The starting design is an 80-residue, largely helical minibinder that sits against the strands, loops and a helix of an iron-binding CDGSH-type zinc finger domain protein.

Target sequence: MSMAEETGTAPAVVIKVVDNGPYQVKGPVRLVDHNGEEYELTGRTQLLCRCGNSAKKPFCDGAHVRTGFAATRAVVEAE

Starting design: SEEEEEEEAIEGLKIEVNPGGNELNVEQIKMHIRNVARLVRRKGMSDHAAIRDIIKAFGLEDEEARTVAKNYRKFLRRRQ

The two are predicted to dock like this:
Amino acid sequence: MSMAEETGTAPAVVIKVVDNGPYQVKGPVRLVDHNGEEYELTGRTQLLCRCGNSAKKPFCDGAHVRTGFAATRAVVEAE
Amino acid sequence: SEEEEEEEAIEGLKIEVNPGGNELNVEQIKMHIRNVARLVRRKGMSDHAAIRDIIKAFGLEDEEARTVAKNYRKFLRRRQ
């Protein structure tokens, strides 16, 4: 069995930072806690809390909608 | 309460997922339906406006959005 297909062709992981919302992660990932234990991930899209208010951290539960979380791409200004 | 009845209806909903095209699991789809229903109930939005807002608020892709809308309409039909 050839292993050549495993070199240089790793699937890309895309993390979309949703305006006023979660991190949307598509692609093969491992999510680990601070002790190195992996979360069980089902489905191919993960929605991770960015607002800090999810009751199901680290996963999004829609708290960003309920709380009116406001966060868009930061503009760094020179002063 | 109305919120408790709504949650029971969502929990009992048989979720329909298109073969080969959906990256969401059943629990994520139910979560989205809960959030749509909450907007309708709490904000007085139309069903279409609430679906649109949840699609945007979670950055759902086309197939994901279609699946959520389909199952939300199924939820509405079962309440009629």
């Amino acid at each position: 069995m050839s292993m050549a297909e495993e070199t240089g062709t790793a699937p890309a992981v895309v993390i979309k930072v949703v305006d006023n919302g979660p991190y949307q992660v598509k692609g093969p990932v491992r999510l680990v806690d601070h002790n190195g234990e992996e979360y069980e991930l089902t489905g191919r899209t993960q929605l991770l809390c960015r607002c800090g208010n999810s009751a199901k951290k680290p996963f999004c539960d829609g708290a960003h909608v309920r709380t009116g979380f406001a966060a868009t791409r930061a503009v760094v200004e020179a002063e | 309460s109305e919120e408790e009845e709504e949650e029971e209806a969502i929990e009992g909903l048989k979720i329909e997922v298109n073969p080969g095209g959906n990256e969401l699991n059943v629990e994520q789809i139910k979560m989205h339906i809960r959030n749509v229903a909450r907007l309708v109930r709490r904000k007085g939005m139309s069903d279409h406006a609430a679906i649109r807002d949840i699609i945007k608020a979670f950055g759902l892709e086309d197939e994901e959005a279609r699946t959520v809308a389909k199952n939300y309409r199924k939820f509405l039909r079962r309440r009629q």

All structures and binding effects described here come from computational prediction, and none from laboratory measurement.

One side of the interface is polar. The binder's E23 pairs its backbone with the target's R44 and T45, while binder residues N25 and Q28 hydrogen-bond to the target's T42 and T45, respectively. The binder's E23 and E64 both form salt bridges with the target's K26, and the backbone of binder G59 bonds to target Q24. On the other side, M31, N35 and R38 of the binder's second helix meet the target's D61 and R66, while A57 and F58 of its third helix lie against target residues C60, G62 and H64. Each variant is compared with the parent sequence, meaning the best design at that point.

Our model suggests that E23->D does not affect recognition of the target. The shorter acid in this binder loop keeps the backbone pairing and the salt bridge to the target's K26, and trades a side-chain hydrogen bond to target T45 for a salt bridge with R44. The exchange seems even, and the starting design remains the parent sequence.

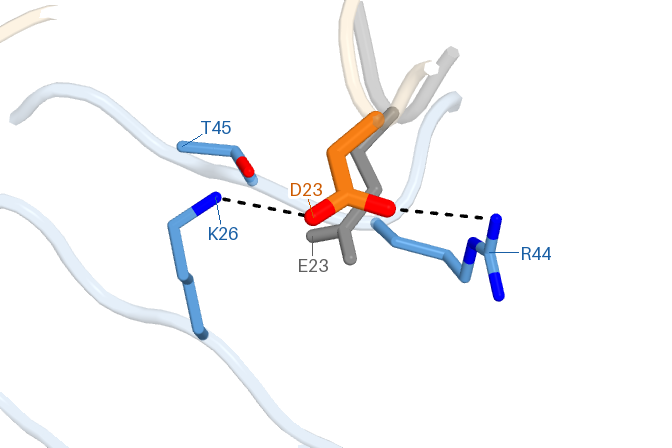
E23->D, with the old side chain in gray, the new one in orange and target residues K26, R44 and T45 in blue. The close-ups each come from a single predicted structure, whose polar contacts are dashed; the text goes by what most predictions agree on, which may be fewer bonds.

Introduce E61->D and the prediction is no real shift in binding. The original loop glutamate only grazes the target's Q24 and K26, whereas aspartate forms a salt bridge with K26. That lysine already has acidic partners, so another may add little. The mutation is not kept.

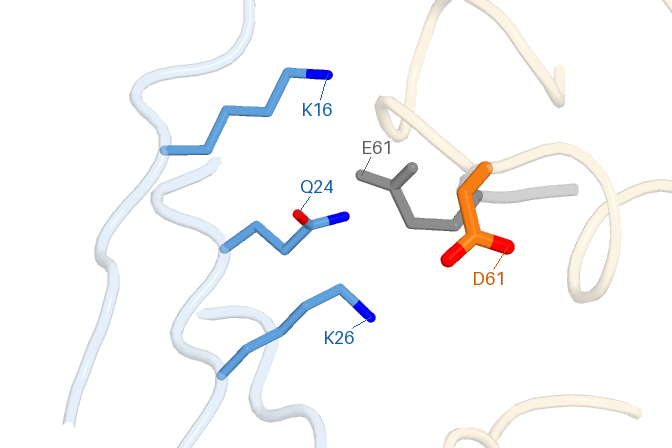
E61->D beside target residues K16, Q24 and K26.

With A57->T, the binder is predicted to bind the target far less tightly. In the third helix, alanine hydrogen-bonds through its backbone to the target's H64; with threonine, the binder cannot be placed reliably. A larger, beta-branched side chain may crowd this close approach or strain the helix. Alanine stays.

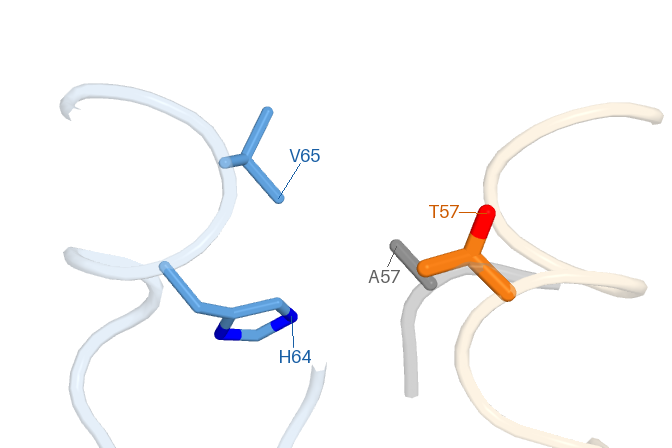
A57->T with the target's H64 and V65.

The E23->G variant's predicted engagement with the target remains steady. Glycine gives up the salt bridge to target K26 and the bonds to T45, but keeps its backbone pairing with R44, which also gains a hydrogen bond from the backbone of binder G21. This loop seems to rely more on its main chain than on the glutamate. The parent sequence is unchanged.

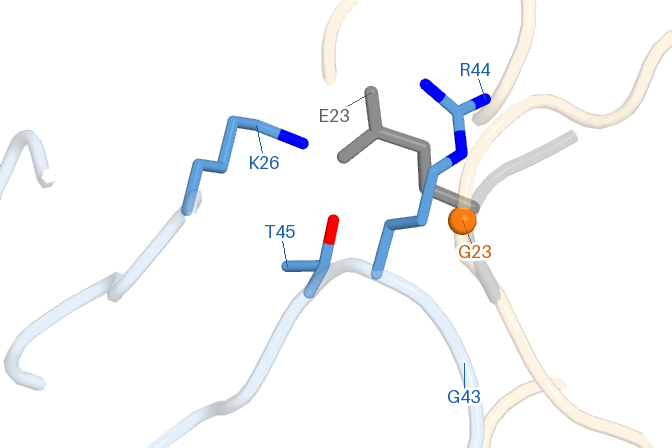
E23->G among target residues K26, G43, R44 and T45.

The model suggests that E23->H leaves recognition much as it was. Histidine loses the salt bridge to the target's K26, yet still rests against R44 and pairs its backbone with R44 and T45. This again fits a contact that asks little of the side chain, and the mutation is set aside.

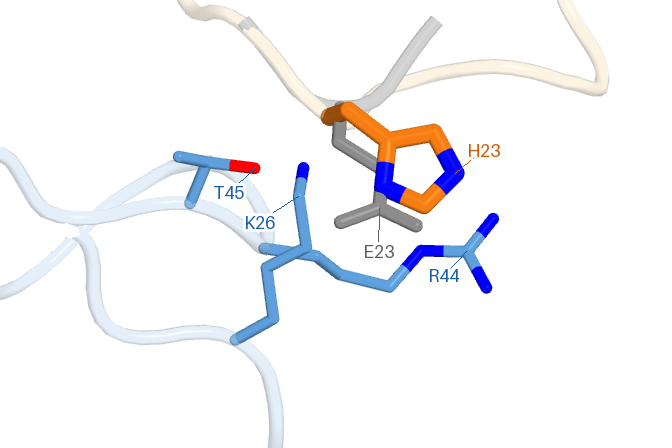
E23->H facing the target's K26, R44 and T45.

Introduce G59->V and what you get is a steep decline in predicted binding. The glycine, in the loop after the third helix, offers a backbone hydrogen bond to the target's Q24, while the valine variant yields no trustworthy arrangement of the complex. The loop may need glycine's small size or its unusual range of backbone angles. Glycine is retained.

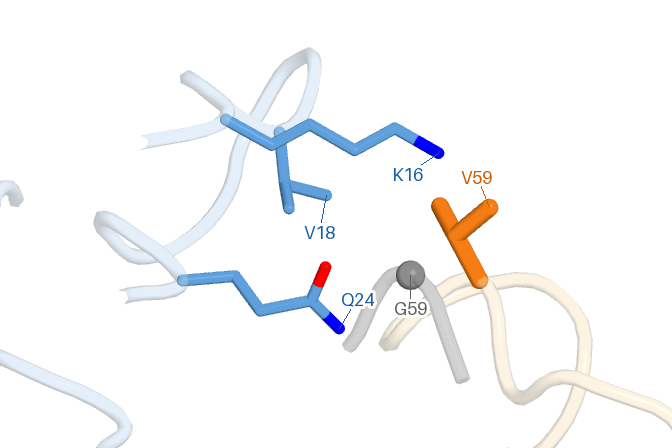
G59->V near target residues K16, V18 and Q24.

With E64->Y, the modelled binder appears to hold the target about as tightly. This fourth-helix position loses its salt bridge to target K26 and its hydrogen bond to T45, and the tyrosine merely brushes K26. The binder's E61 takes up a salt bridge with that lysine, which may compensate. The mutation is not adopted.

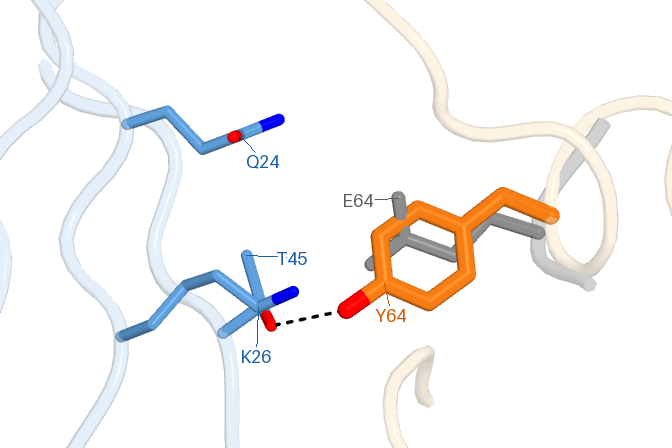
E64->Y with target residues Q24, K26 and T45.

The R38->W variant's engagement with the target is predicted to intensify. In the second helix, arginine lies against the target's R66, placing positive charges side by side. Tryptophan keeps the contact without the charge, and the binder's N35 gains a hydrogen bond to R66. Relief of repulsion is a plausible cause, and an aromatic ring is also a good partner for arginine's flat, charged tip. R38->W enters the parent sequence.

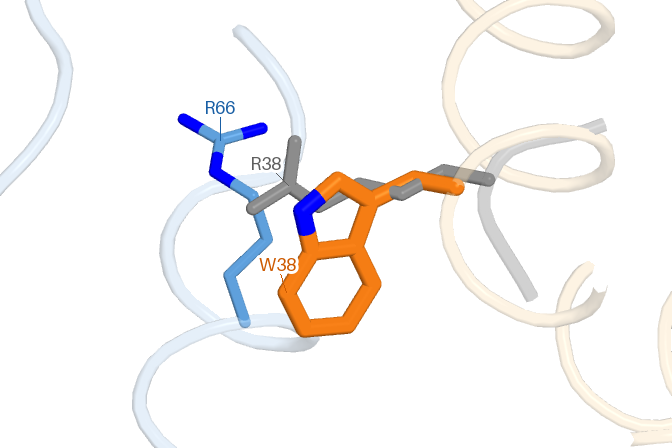
R38->W next to the target's R66.

Our model suggests that E64->D hinders recognition of the target. Glutamate reaches the target's K26, but aspartate, a carbon shorter, makes no lasting contact. New contacts from binder P19 to target R44 and from binder L24 to target T45 do not make up the difference. Unlike in the tyrosine variant, no other acid steps in at K26, which may explain the loss. The binder keeps E64.

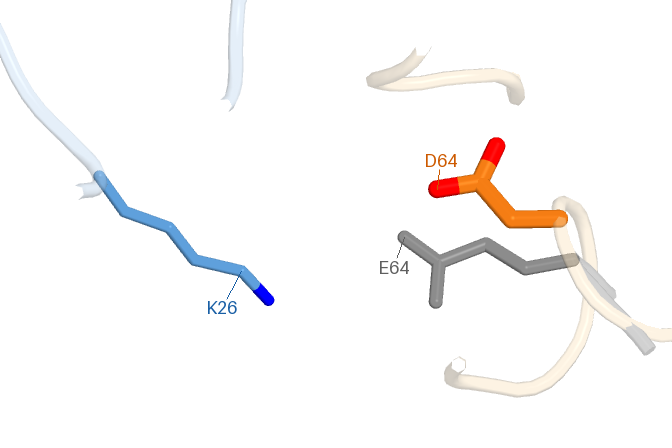
E64->D and the target's K26.

Introduce G59->Q and computed binding declines. In the current parent sequence, glycine only skims the target's K16, V18 and Q24. Glutamine hydrogen-bonds to K16 and leans on V18, but binder N25 loses its bond to the backbone of target T42, and binder E64 its salt bridge to target K26. Making room for a side chain here may shift the binder off its other contacts. The mutation is dropped.

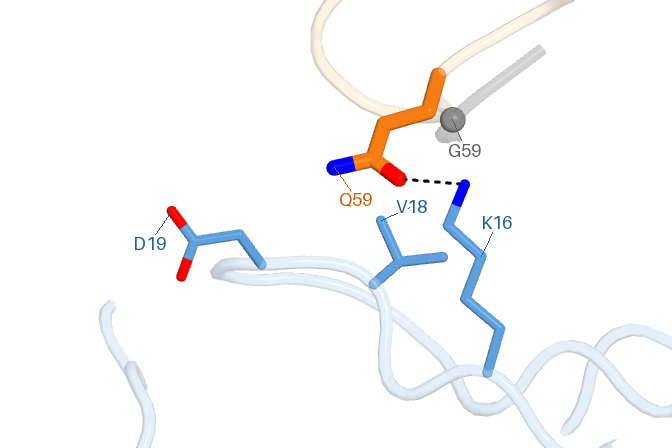
G59->Q alongside target residues K16, V18 and D19.

With H32->I, the binder is predicted to bind the target much more tightly. Both residues, on the second helix, make only glancing contact with the target's L47, so direct contacts do not explain the size of the gain. Elsewhere, binder L24 settles against target T45 and binder N35 against target G62. A nonpolar side chain may suit the nearby leucine or seat the helix better. The parent sequence now carries H32->I + R38->W.

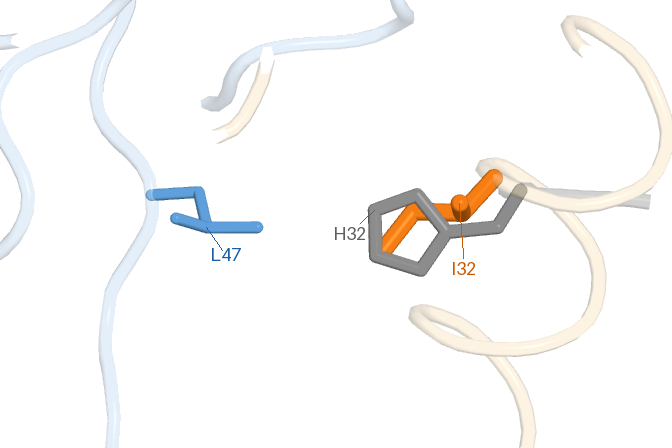
H32->I opposite the target's L47.

The G21->Y variant's engagement is expected to hold steady. This loop glycine has no persistent contact with the target, and tyrosine only grazes the target's R44. The ring probably lies too far out to matter, and it is not carried forward.

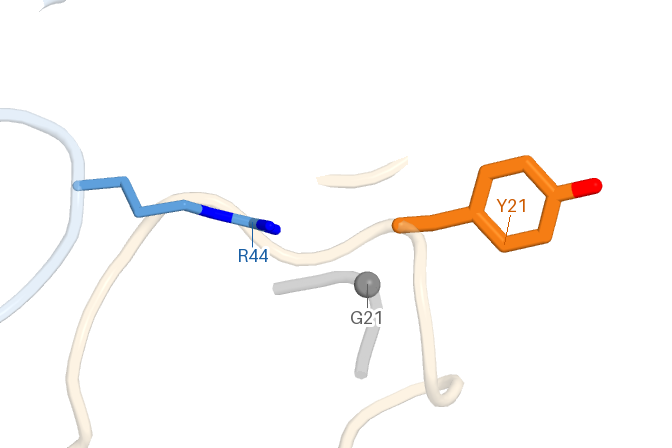
G21->Y near target residue R44.

Our model suggests that E61->D, now made in the updated parent sequence, has little effect on recognition. Glutamate lightly touches the target's Q24 and K26, and aspartate just brushes K26, this time without a salt bridge. The position seems peripheral and remains glutamate.

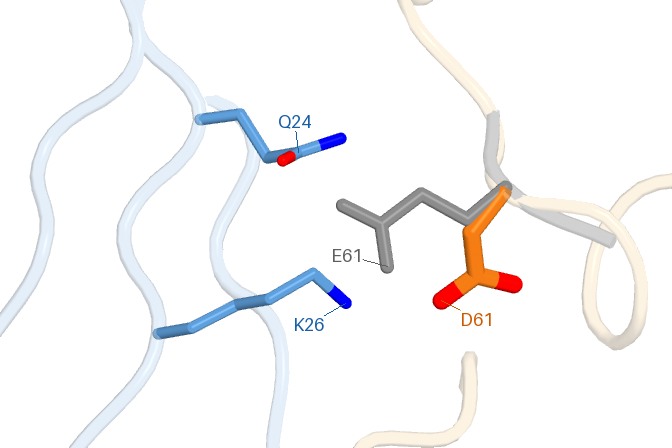
E61->D with the target's Q24 and K26.

Introduce L60->K and what you get is weaker predicted binding. The loop leucine scarcely meets the target's Q24; lysine hydrogen-bonds to it but brings a positive charge near target K26. Binder E23 gains a salt bridge to K26 while losing its backbone pairing with target R44 and T45. Binder Q28 also meets target L47, and binder R34 nears the like-charged target K56. Repulsion and the lost pairing may outweigh the gains, and leucine stays.

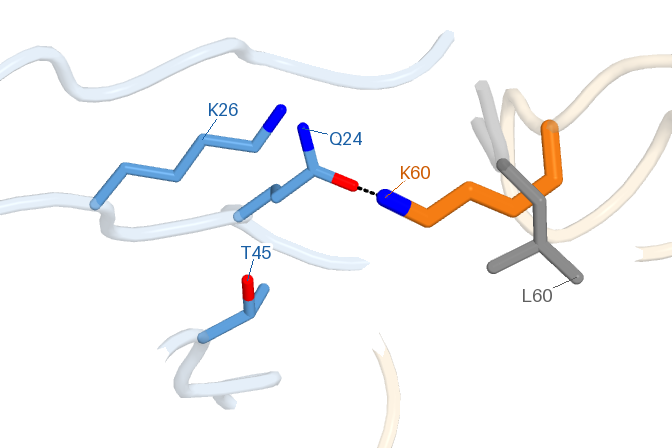
L60->K beside target residues Q24, K26 and T45.

With M31->L, the modelled binder appears to bind less tightly. Either side chain rests against the target's D61 from the second helix, but with leucine, binder N35 no longer sits against target G62, even as binder E23 gains bonds to target K26 and T45. Flexible, unbranched methionine may fit this target loop better, though the contacts do not settle the question. Methionine is kept.

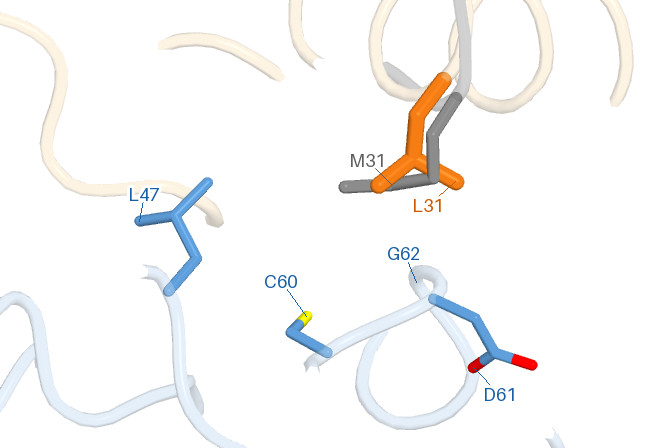
M31->L with target residues L47, C60, D61 and G62.

The E64->G variant's computed engagement stays about level. Glycine loses the bonds to the target's K26 and T45, binder residues E23 and L24 ease away from target R44 and T45, and binder R34 approaches target K56. However, E23 picks up a salt bridge to K26. As with tyrosine, and unlike with aspartate, a substitute acid may cover the loss. The parent sequence stands.

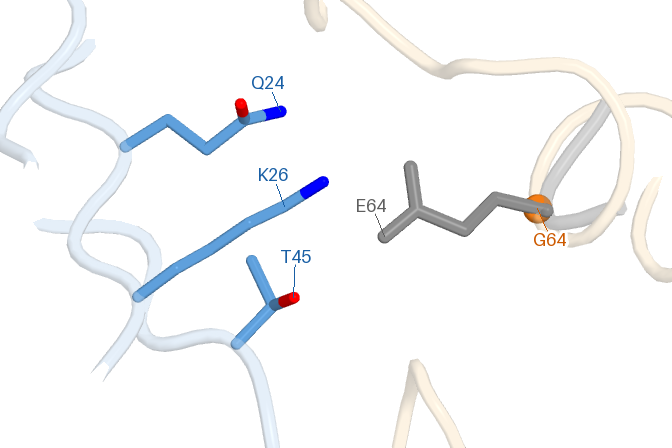
E64->G near the target's Q24, K26 and T45.

The best design overall is H32->I + R38->W, which is predicted to bind far better than the starting design and has a confidently modelled interface.

Final sequence: SEEEEEEEAIEGLKIEVNPGGNELNVEQIKMIIRNVAWLVRRKGMSDHAAIRDIIKAFGLEDEEARTVAKNYRKFLRRRQ

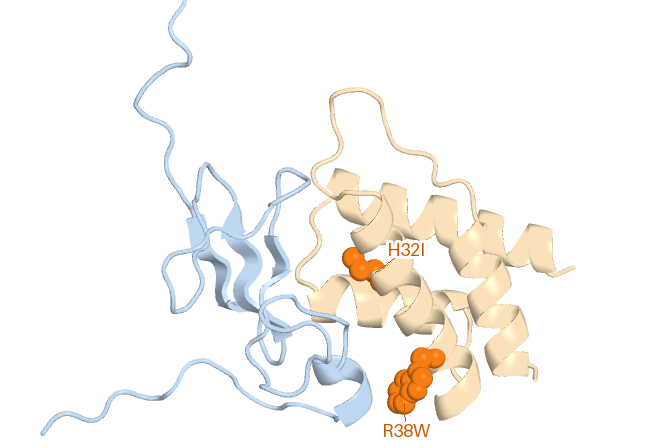
The final complex, with the target in pale blue, the binder in pale orange and the side chains from H32->I + R38->W as orange spheres.

The predictions favor a binder whose second helix offers nonpolar isoleucine at position 32, near the target's L47, and an uncharged aromatic at 38, against its R66. Methionine is preferred to leucine at binder position 31, and the small residues A57 and G59 to every larger replacement tried. The binder's N25, Q28, N35 and F58 also carry the interface, along with L24 on target T45 and L39 and I54 on target V65, though no variant tests them.

On the polar side, the predictions favor backbone pairing from binder position 23 to the target's R44 loop, with wide freedom of side chain, and an acid within reach of target K26, apparently from any of binder positions 23, 61 or 64. They argue against added bulk at binder positions 57 and 59, against leaving the target's K26 without an acidic partner, and against placing positive charge beside its K26 or R66.